The binder covers a patch of the target where helices present phenylalanines and other nonpolar side chains beside a few strands, with loops supplying leucines and acidic groups. The target is a heme iron utilization protein, a putative heme oxygenase from Pseudomonadota.

Target sequence: MNDTTVDFEQVREDCSRLTDSFDSVLMATVGVDGKPEASYAAYVKYQGDYYIYISELAAHTRNLLENDKVSLLFIEDEDKASHLFARQRATFQGQAEEIARDSEQFHFVMDAFQQKFGQFIDMLKKLQDFHLFRIHPTKGSFVQGFARAFTIEGEALDEFRHVNDTGHRNSAQSKPESMPAH

Starting minibinder, 74 residues: MSVLELLRLFMTEEELEQFVERAKDNDVDFEDVEQLIGFLKEQADSSSGEDAERLRALAERLEEKYEEIKAEAQ

Predicted structure:
């Protein structure tokens, strides 16, 4: 239904359903040379944070060891989308922090990886070449469809705000003085 | 999802070969390489059909590289 009334609790649930539907996440990372790297990694979500366990052989690992900036993208597959230009997607910007291998947090998170991905994680977690990162999202966006775009803010990252690209413009009204910048 | 498909979420086959190669310069411990190869062989033994063949072929390829590295390190 193309209803202008927004049920924000449903939108929050839809966003979570989108992100939870993936075993891996697309990422943008940047090294000290300023060059962006696009990649993906298997992830676990726990208490609003995203955890990745990644090899030193991958450029994104070297990037995150030197620069904690990361962007995450969850995007509906093209063949599942109702509209090519309105693919459901969620983007999160955040900071990565390495979790020390000898910490209780490392063991707890790797147990969560084992629950999600299976027993081979028991071998993988022993490989010293891998690093565990906690990615704390600081802001996000969720696009559910045409005219259903949202920003996501707040310490719990649960404050969704509707962005209406067409809802405040018509030929009969001047721009409000405080209109948001583009 | 098969064990091979799950493993590929974390390392490509090329990355697995590079991981073994890094033992040459002591960037990766020999013990870690042995754990990886041993795991692949165990999974191949507990699998059947094409999955078992692919796991065994991968383990053999990594083991051949590892044995060359061990010989050169001594």
């Amino acid at each position: 239904m193309n209803d202008t009334t927004v049920d924000f609790e449903q939108v929050r649930e839809d966003c979570s359903r989108l992100t939870d539907s993936f075993d891996s996440v697309l990422m943008a990372t940047v090294g000290v040379d300023g060059k962006p790297e696009a990649s993906y990694a298997a992830y676990v979500k726990y208490q609003g944070d995203y955890y990745i366990y990644i090899s030193e052989l991958a450029a994104h690992t070297r990037n995150l060891l030197e620069n904690d900036k990361v962007s995450l993208l969850f995007i509906e597959d093209e063949d599942k989308a109702s509209h090519l230009f309105a693919r459901q997607r969620a983007t999160f910007q955040g900071q990565a922090e390495e979790i020390a291998r000898d910490s209780e947090q490392f063991h707890f998170v790797m147990d969560a990886f084992q629950q999600k991905f299976g027993q081979f994680i028991d071998m993988l977690k022993k490989l010293q070449d891998f690093h565990l990162f906690r990615i704390h999202p600081t802001k996000g966006s969720f696009v559910q469809g045409f005219a259903r775009a949202f920003t996501i803010e707040g310490e719990a990252l649960d404050e969704f705000r509707h962005v209406n690209d067409t809802g405040h413009r018509n030929s009969a009204q001047s721009k409000p003085e405080s209109m948001p910048a583009h | 999802m098969s064990v091979l498909e799950l493993l590929r979420l974390f390392m490509t086959e090329e990355e697995l070969e590079q991981f073994v190669e890094r033992a040459k310069d002591n960037d990766v411990d020999f013990e870690d390489v042995e754990q990886l190869i041993g795991f692949l062989k165990e999974q191949a033994d507990s699998s059947s059909g094409e999955d078992a063949e692919r796991l065994r072929a991968l383990a053999e390829r990594l083991e051949e590289k590892y044995e060359e590295i061990k010989a050169e390190a001594q």

All structures and binding effects described here are predictions, and none has been measured. Each round makes its swaps in the binder, working from the running best, which at first is the starting design.

What happens when the first helix changes leucine 6 to valine, leucine 9 to phenylalanine and phenylalanine 10 to tyrosine? By the model, binding becomes far less likely, and the swaps are dropped. Val6 and Phe9 gain contacts, but Tyr10 loses the target's Phe113, Phe117 and Phe120. Its hydroxyl may suit this nonpolar pocket poorly, though no swap is tested alone.

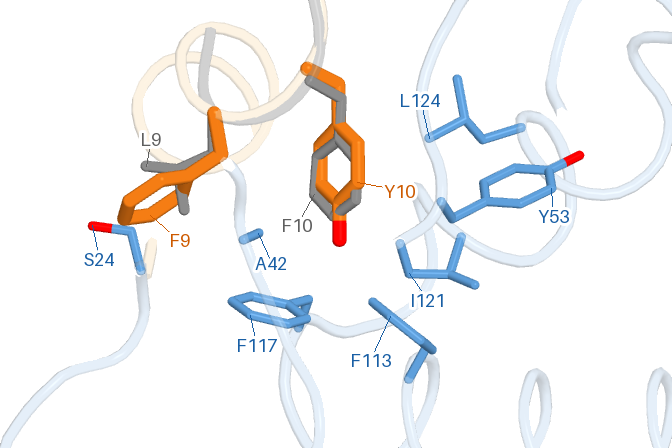
Phenylalanine 10 to tyrosine and leucine 9 to phenylalanine, with old side chains gray, new ones orange, and target residues including Ala42, Phe113 and Phe117 blue. Throughout, dashed lines are the polar contacts of just the one model drawn; the discussion ignores those that don't recur across predictions.

How does the design fare with phenylalanine 19 to leucine, arginine 22 to tyrosine and glycine 49 to aspartate? It is much less likely to bind, by the model, so the start stays. The variant has no reliable placement. In the start, Arg22 forms salt bridges with the target's Glu56 and Asp129, which a neutral tyrosine could not replace.

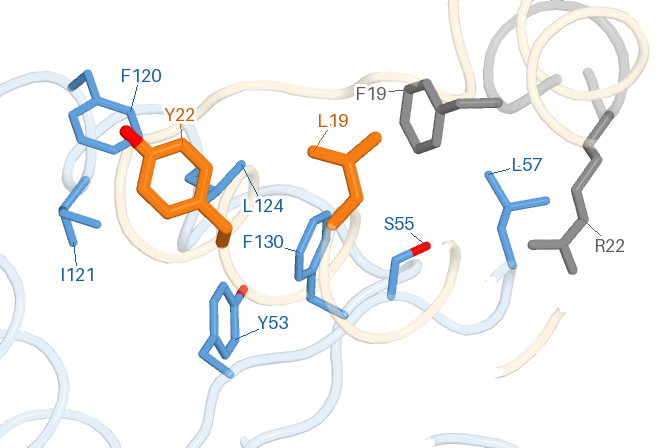
Arginine 22 to tyrosine and phenylalanine 19 to leucine, overlaid on the earlier pose near target Leu57 and Phe130.

What about methionine 11 to lysine, glutamine 18 to tryptophan and arginine 22 to valine? The model finds binding far less likely, and nothing is kept. The pose is uncertain, but valine cannot form salt bridges, and lysine would put a charge where Met11 rests against the target's Phe130.

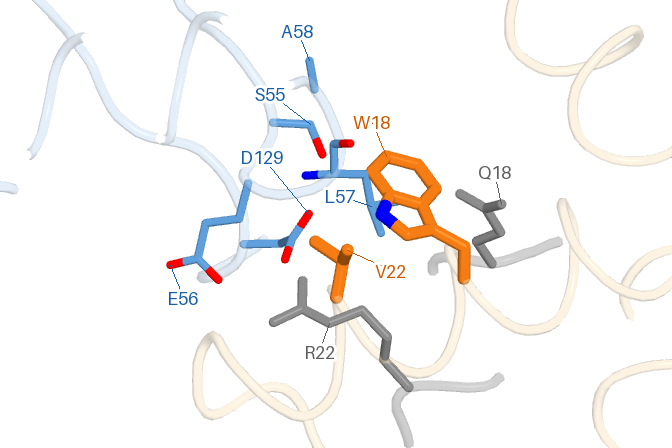
Arginine 22 to valine and glutamine 18 to tryptophan, overlaid on the earlier pose near target Glu56, Leu57 and Asp129.

What follows from glutamate 15 to leucine, aspartate 29 to serine and aspartate 32 to serine? Predicted binding is much less likely, leaving the start in place. Leu15 still meets the target's Leu57. Ser32, however, only grazes target Leu127 and loses the hydrogen bond to the target backbone at Gln128, plausibly because serine is too short.

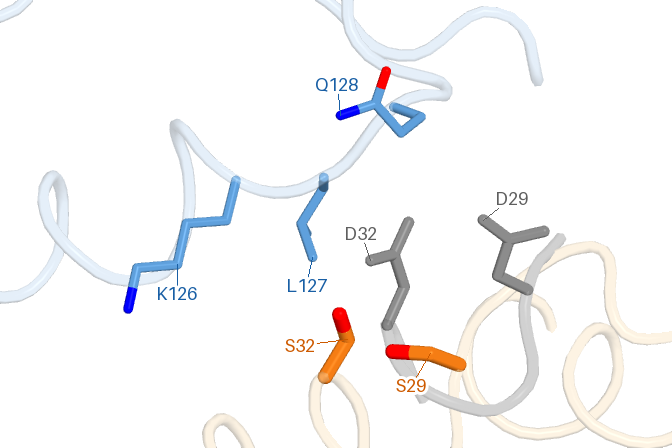
Aspartates 32 and 29 to serine, beside target Lys126, Leu127 and Gln128.

What comes of glutamate 15 to arginine, arginine 22 to threonine and phenylalanine 39 to isoleucine? This variant is far less likely to bind, by the model, and is discarded. No dependable pose emerges. An arginine at 15 may be unable to stand in for Arg22, and the binder also gives up a ring that lies against target Phe120 and Met123.

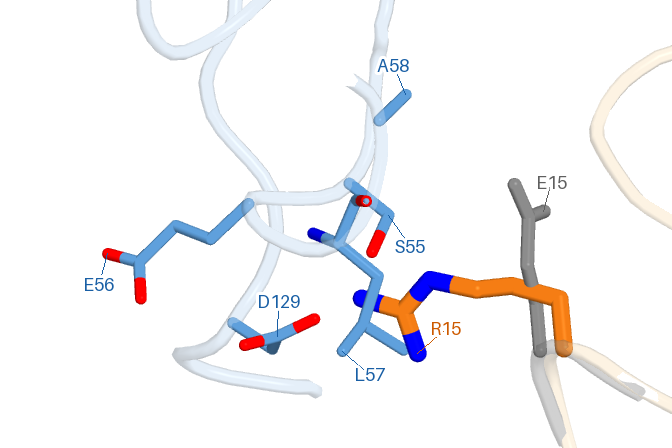
Glutamate 15 to arginine, overlaid on the earlier pose near target Glu56, Leu57 and Asp129.

How do leucine 7 to phenylalanine, aspartate 29 to asparagine and glutamine 35 to leucine fare? They make binding more likely, by the model, and all three enter the running best. Phe7 keeps the contact with target Phe120, Asn29 brushes target Gln128, and Leu35 reaches target Leu127 as well as Lys126. Added nonpolar packing may help, as may shedding a negative charge near an acidic loop, but the credit cannot be divided.

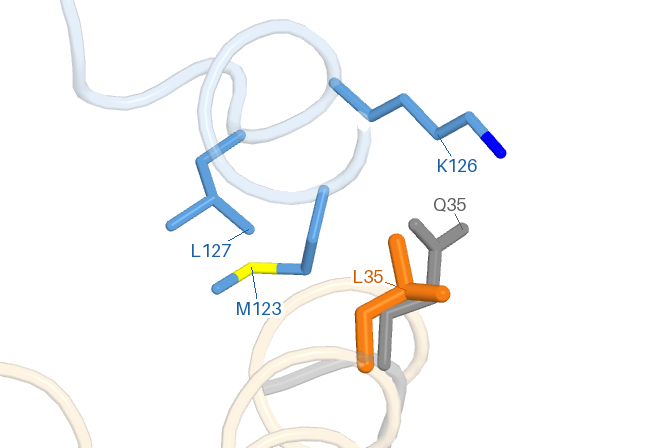
Glutamine 35 to leucine, beside target Met123, Lys126 and Leu127.

What is the effect of phenylalanine 7 to tyrosine, glutamate 15 to methionine and aspartate 32 to phenylalanine? Binding is far less likely in the model, so the running best stands. Tyr7 and Met15 keep their partners, but Phe32 trades target Leu127 and the backbone hydrogen bond for target Lys126. The binder's Leu35 loses that lysine, and its Arg22 and Phe39 also lose packing, suggesting a wider disturbance.

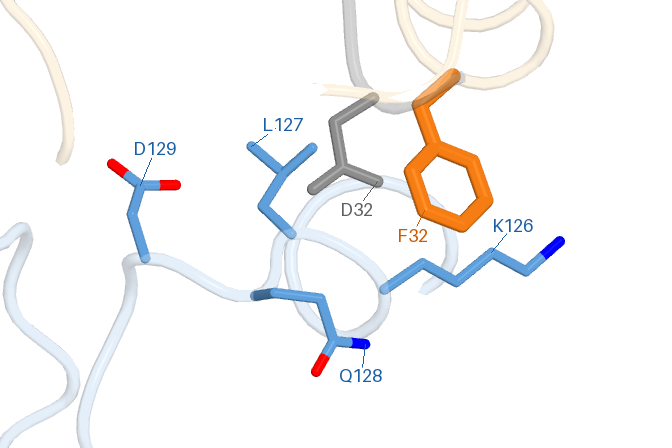
Aspartate 32 to phenylalanine, beside target Lys126 through Asp129.

Where do glutamine 18 to asparagine, asparagine 29 to isoleucine and leucine 36 to tyrosine lead? The model rates the result much less likely to bind, and it is set aside. Asn18 retains target Leu57, Ile29 loses a faint touch on target Gln128, and Tyr36 gains packing against target Met123 and Leu127. These contacts do not explain the drop.

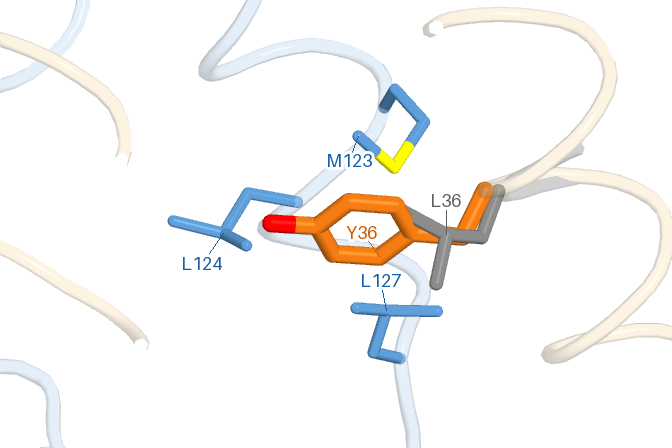
Leucine 36 to tyrosine, beside target Met123, Leu124 and Leu127.

What if the swaps are leucine 6 to tyrosine, leucine 9 to arginine and phenylalanine 10 to glutamine? By the model, the design is far less likely to bind, and none carries forward. Its position on the target is unresolved. All three swaps add polarity to the face covering target Ala42, Phe117 and Phe120, where burial would probably be costly.

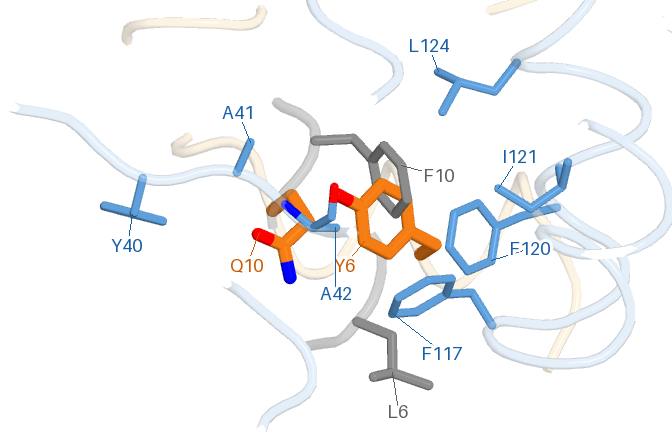
Phenylalanine 10 to glutamine and leucine 6 to tyrosine, overlaid on the earlier pose near target Ala42, Phe117 and Phe120.

How does a round of phenylalanine 10 to alanine, glutamine 18 to valine and phenylalanine 19 to lysine turn out? Modelled binding is much less likely, and the running best is unchanged. With no trustworthy pose, the old contacts offer the only clues. Alanine would leave Phe10's pocket largely empty, and lysine may not reproduce Phe19's packing against target Leu127 and Asp129.

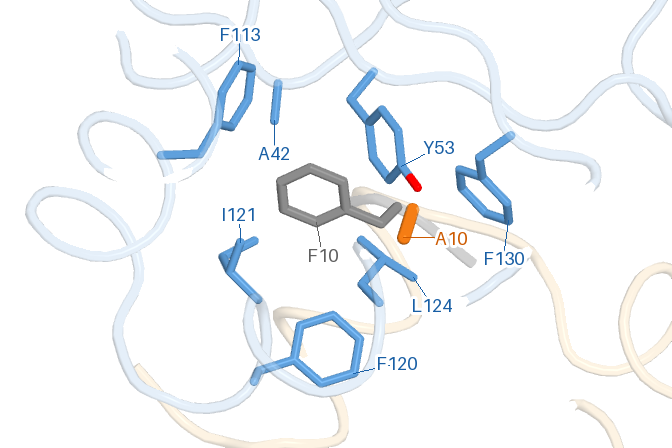
Phenylalanine 10 to alanine, among target Ala42, Phe113, Phe120, Ile121 and Leu124.

What do glutamate 15 to leucine, aspartate 32 to glutamate and phenylalanine 39 to serine do? They leave the design far less likely to bind, by the model, and are dropped. The binder cannot be placed with confidence. Glutamate keeps the charge at 32 but may be too long for the backbone hydrogen bond, while serine offers little to cover target Phe120 and Met123.

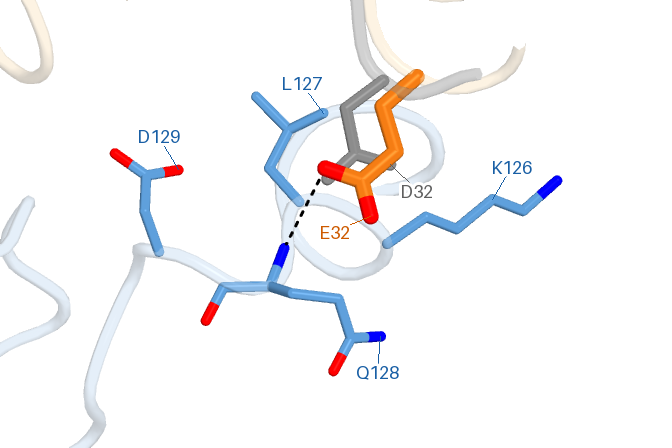
Aspartate 32 to glutamate, beside target Lys126 through Asp129.

And leucine 6 to isoleucine, glutamine 18 to tryptophan and arginine 22 to phenylalanine? The model judges binding far less likely, so these are not kept. It settles on no clear pose. Aromatic rings could in principle cover the target's Leu57, but neither supplies a positive charge for its Glu56 and Asp129.

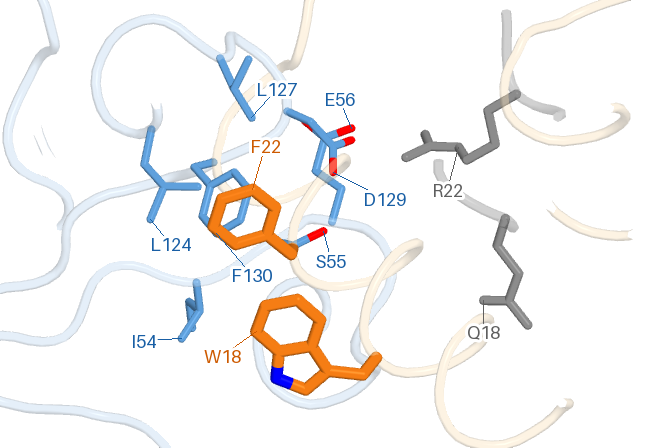
Arginine 22 to phenylalanine and glutamine 18 to tryptophan, overlaid on the earlier pose near target Glu56, Leu127 and Asp129.

What results from leucine 6 to aspartate, arginine 22 to glycine and aspartate 32 to alanine? The variant is predicted to be much less likely to bind and is discarded. Asp6 still touches target Phe117 and Phe120 but sits near the like charge of target Asp23. Gly22 loses the salt bridges and Ala32 the hydrogen bond, so any of the three could contribute.

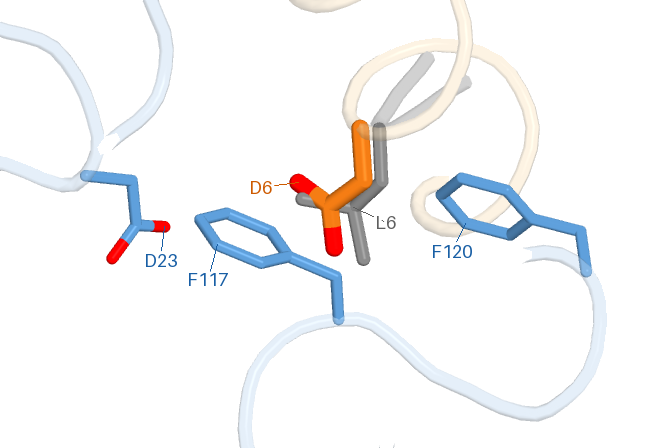
Leucine 6 to aspartate, beside target Asp23, Phe117 and Phe120.

What happens with leucine 6 to lysine, glutamate 15 to aspartate and asparagine 29 to leucine? The design is more likely to bind, by the model, and becomes the running best. Lys6 keeps target Phe117 and Phe120, Asp15 keeps target Leu57, and Leu29 now rests against target Gln128. Lysine's carbon chain can cover rings while its charge may suit the target's nearby Asp23, although no salt bridge is seen and no swap is isolated.

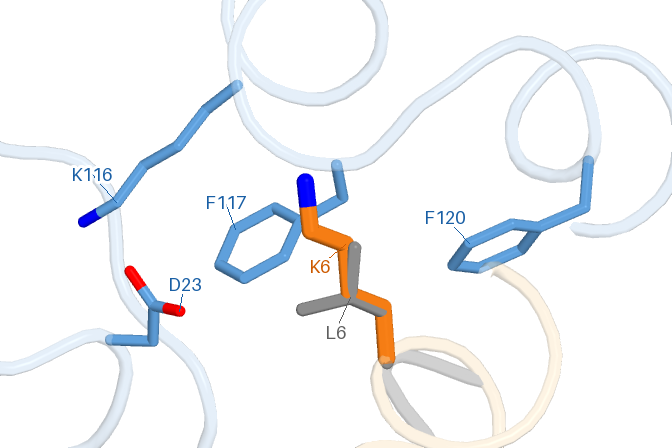
Leucine 6 to lysine, beside target Asp23, Lys116, Phe117 and Phe120.

How about methionine 11 to isoleucine, valine 28 to threonine and aspartate 45 to alanine? Binding is about as likely as before in the model, and the running best stays. Ile11 preserves the contact with target Phe130, while Thr28 and Ala45 have no lasting partner. Changes elsewhere may cancel: for example, Asp32 gains a hydrogen bond to the target backbone at Asp129, while Leu29 loses target Gln128.

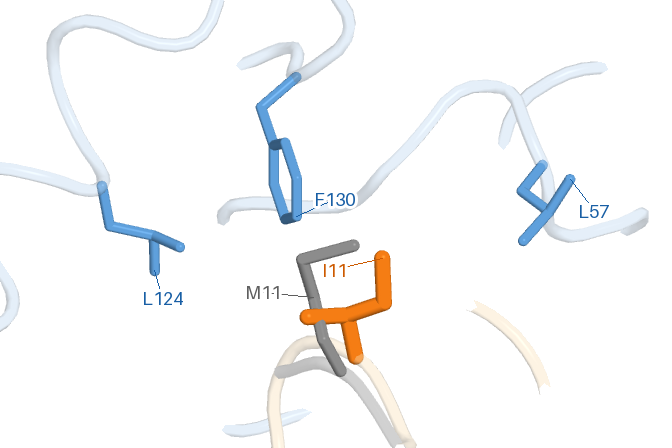
Methionine 11 to isoleucine, beside target Leu57, Leu124 and Phe130.

What follows from aspartate 15 to glutamate, lysine 41 to tyrosine and glutamate 42 to serine? The model makes binding far less likely, and the swaps are left behind. Glu15 loses target Leu57, and the binder's Leu9, Leu29 and Leu35 also shed contacts. Binder positions 41 and 42 have no steady contact before or after, and glutamate at 15 reaches Leu57 in earlier designs, so the cause is unclear.

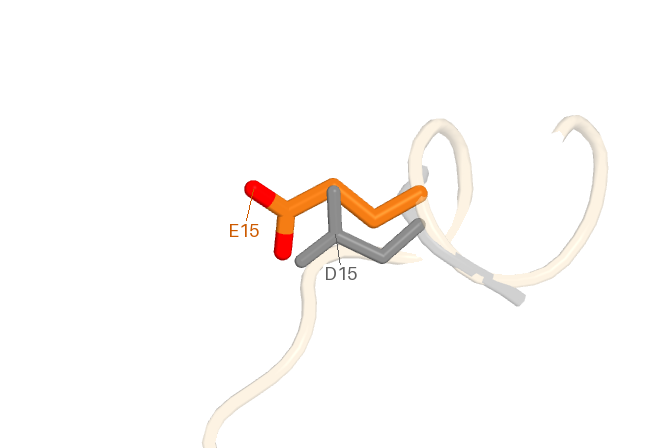
Aspartate 15 to glutamate, with the old binder overlaid on the new pose and no target residue near enough to draw.

How does the design respond to phenylalanine 7 to methionine, leucine 9 to asparagine and phenylalanine 10 to methionine? It becomes much less likely to bind, by the model, so the running best holds. No reliable complex is predicted. Flexible methionines may fit the target's aromatic patch less well than rings, and asparagine would bring a polar group toward target Ala42 and Phe117.

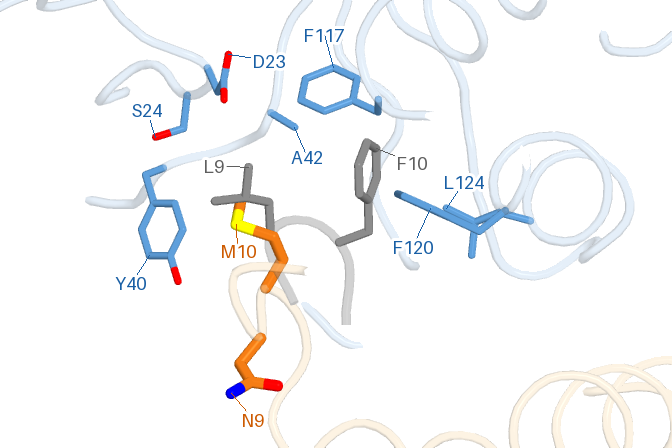
Phenylalanine 10 to methionine and leucine 9 to asparagine, overlaid on the earlier pose near target Ala42, Phe117 and Phe120.

What comes of lysine 6 to methionine, aspartate 15 to phenylalanine and leucine 35 to aspartate? By the model, binding is far less likely, and none is kept. Met6 holds the same partners, and Phe15 adds target Ser55 and Phe130. Asp35, however, loses target Leu127 and only skims target Met123 and Lys126. That loss, or the altered charges, may outweigh the added packing.

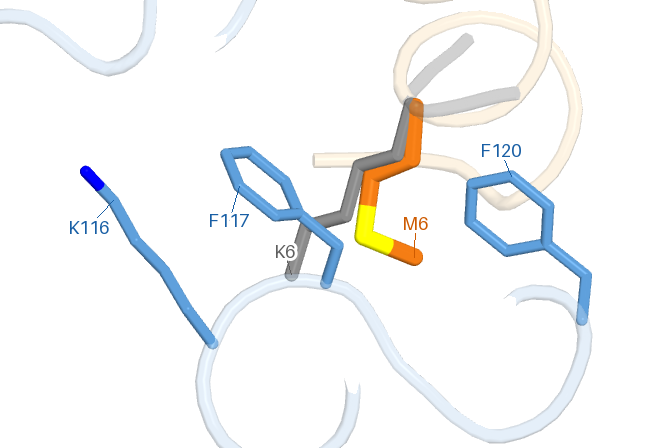
Lysine 6 to methionine, beside target Lys116, Phe117 and Phe120.

The best design overall comes from round 14 and is far more likely to bind than the start, by the model. It differs from the start by carrying Lys6, Phe7, Asp15, Leu29 and Leu35.

Final sequence: MSVLEKFRLFMTEEDLEQFVERAKDNDVLFEDVELLIGFLKEQADSSSGEDAERLRALAERLEEKYEEIKAEAQ

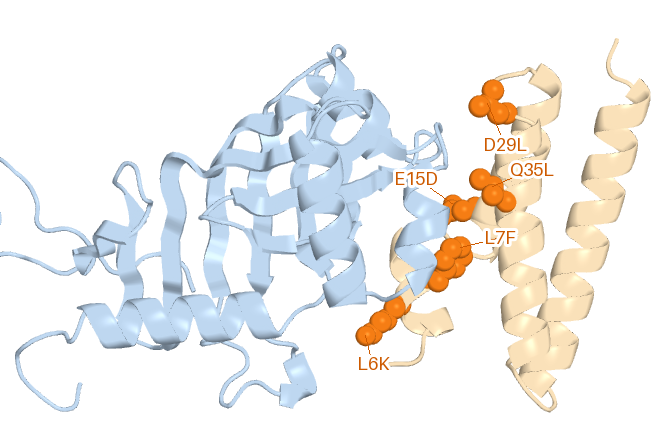
The whole final complex, with the target pale blue, the binder pale orange and side chains that differ from the start as orange spheres.

The predictions favor a binder that joins a nonpolar core to well-placed polar contacts, though every swap comes with others and single-position preferences remain inferences. On the first helix, they favor Phe10 in the pocket formed by target Ala42, Phe113, Phe117, Phe120, Ile121 and Leu124, flanked by nonpolar side chains at binder positions 7 and 9 and in the loop at 11, where methionine and isoleucine both appear to serve. The binder's Phe19, Leu29, Leu35 and Phe39 extend the packing along the target from Phe120 to Asp129.

Among polar residues, the predictions favor Arg22 pairing with target Glu56 and Asp129, and Asp32 bonding to the target backbone at Gln128. The binder's Asp15 and Gln18 lie against target Leu57, and its Lys6 combines a long carbon chain with a positive charge near target Asp23. They disfavor designs that replace the binder's Phe10, Arg22 or Asp32, even with similar side chains, that shrink its Phe39, or that put an acid at binder position 6 or 35. Extra contacts elsewhere do not make up for those changes in any variant modelled here.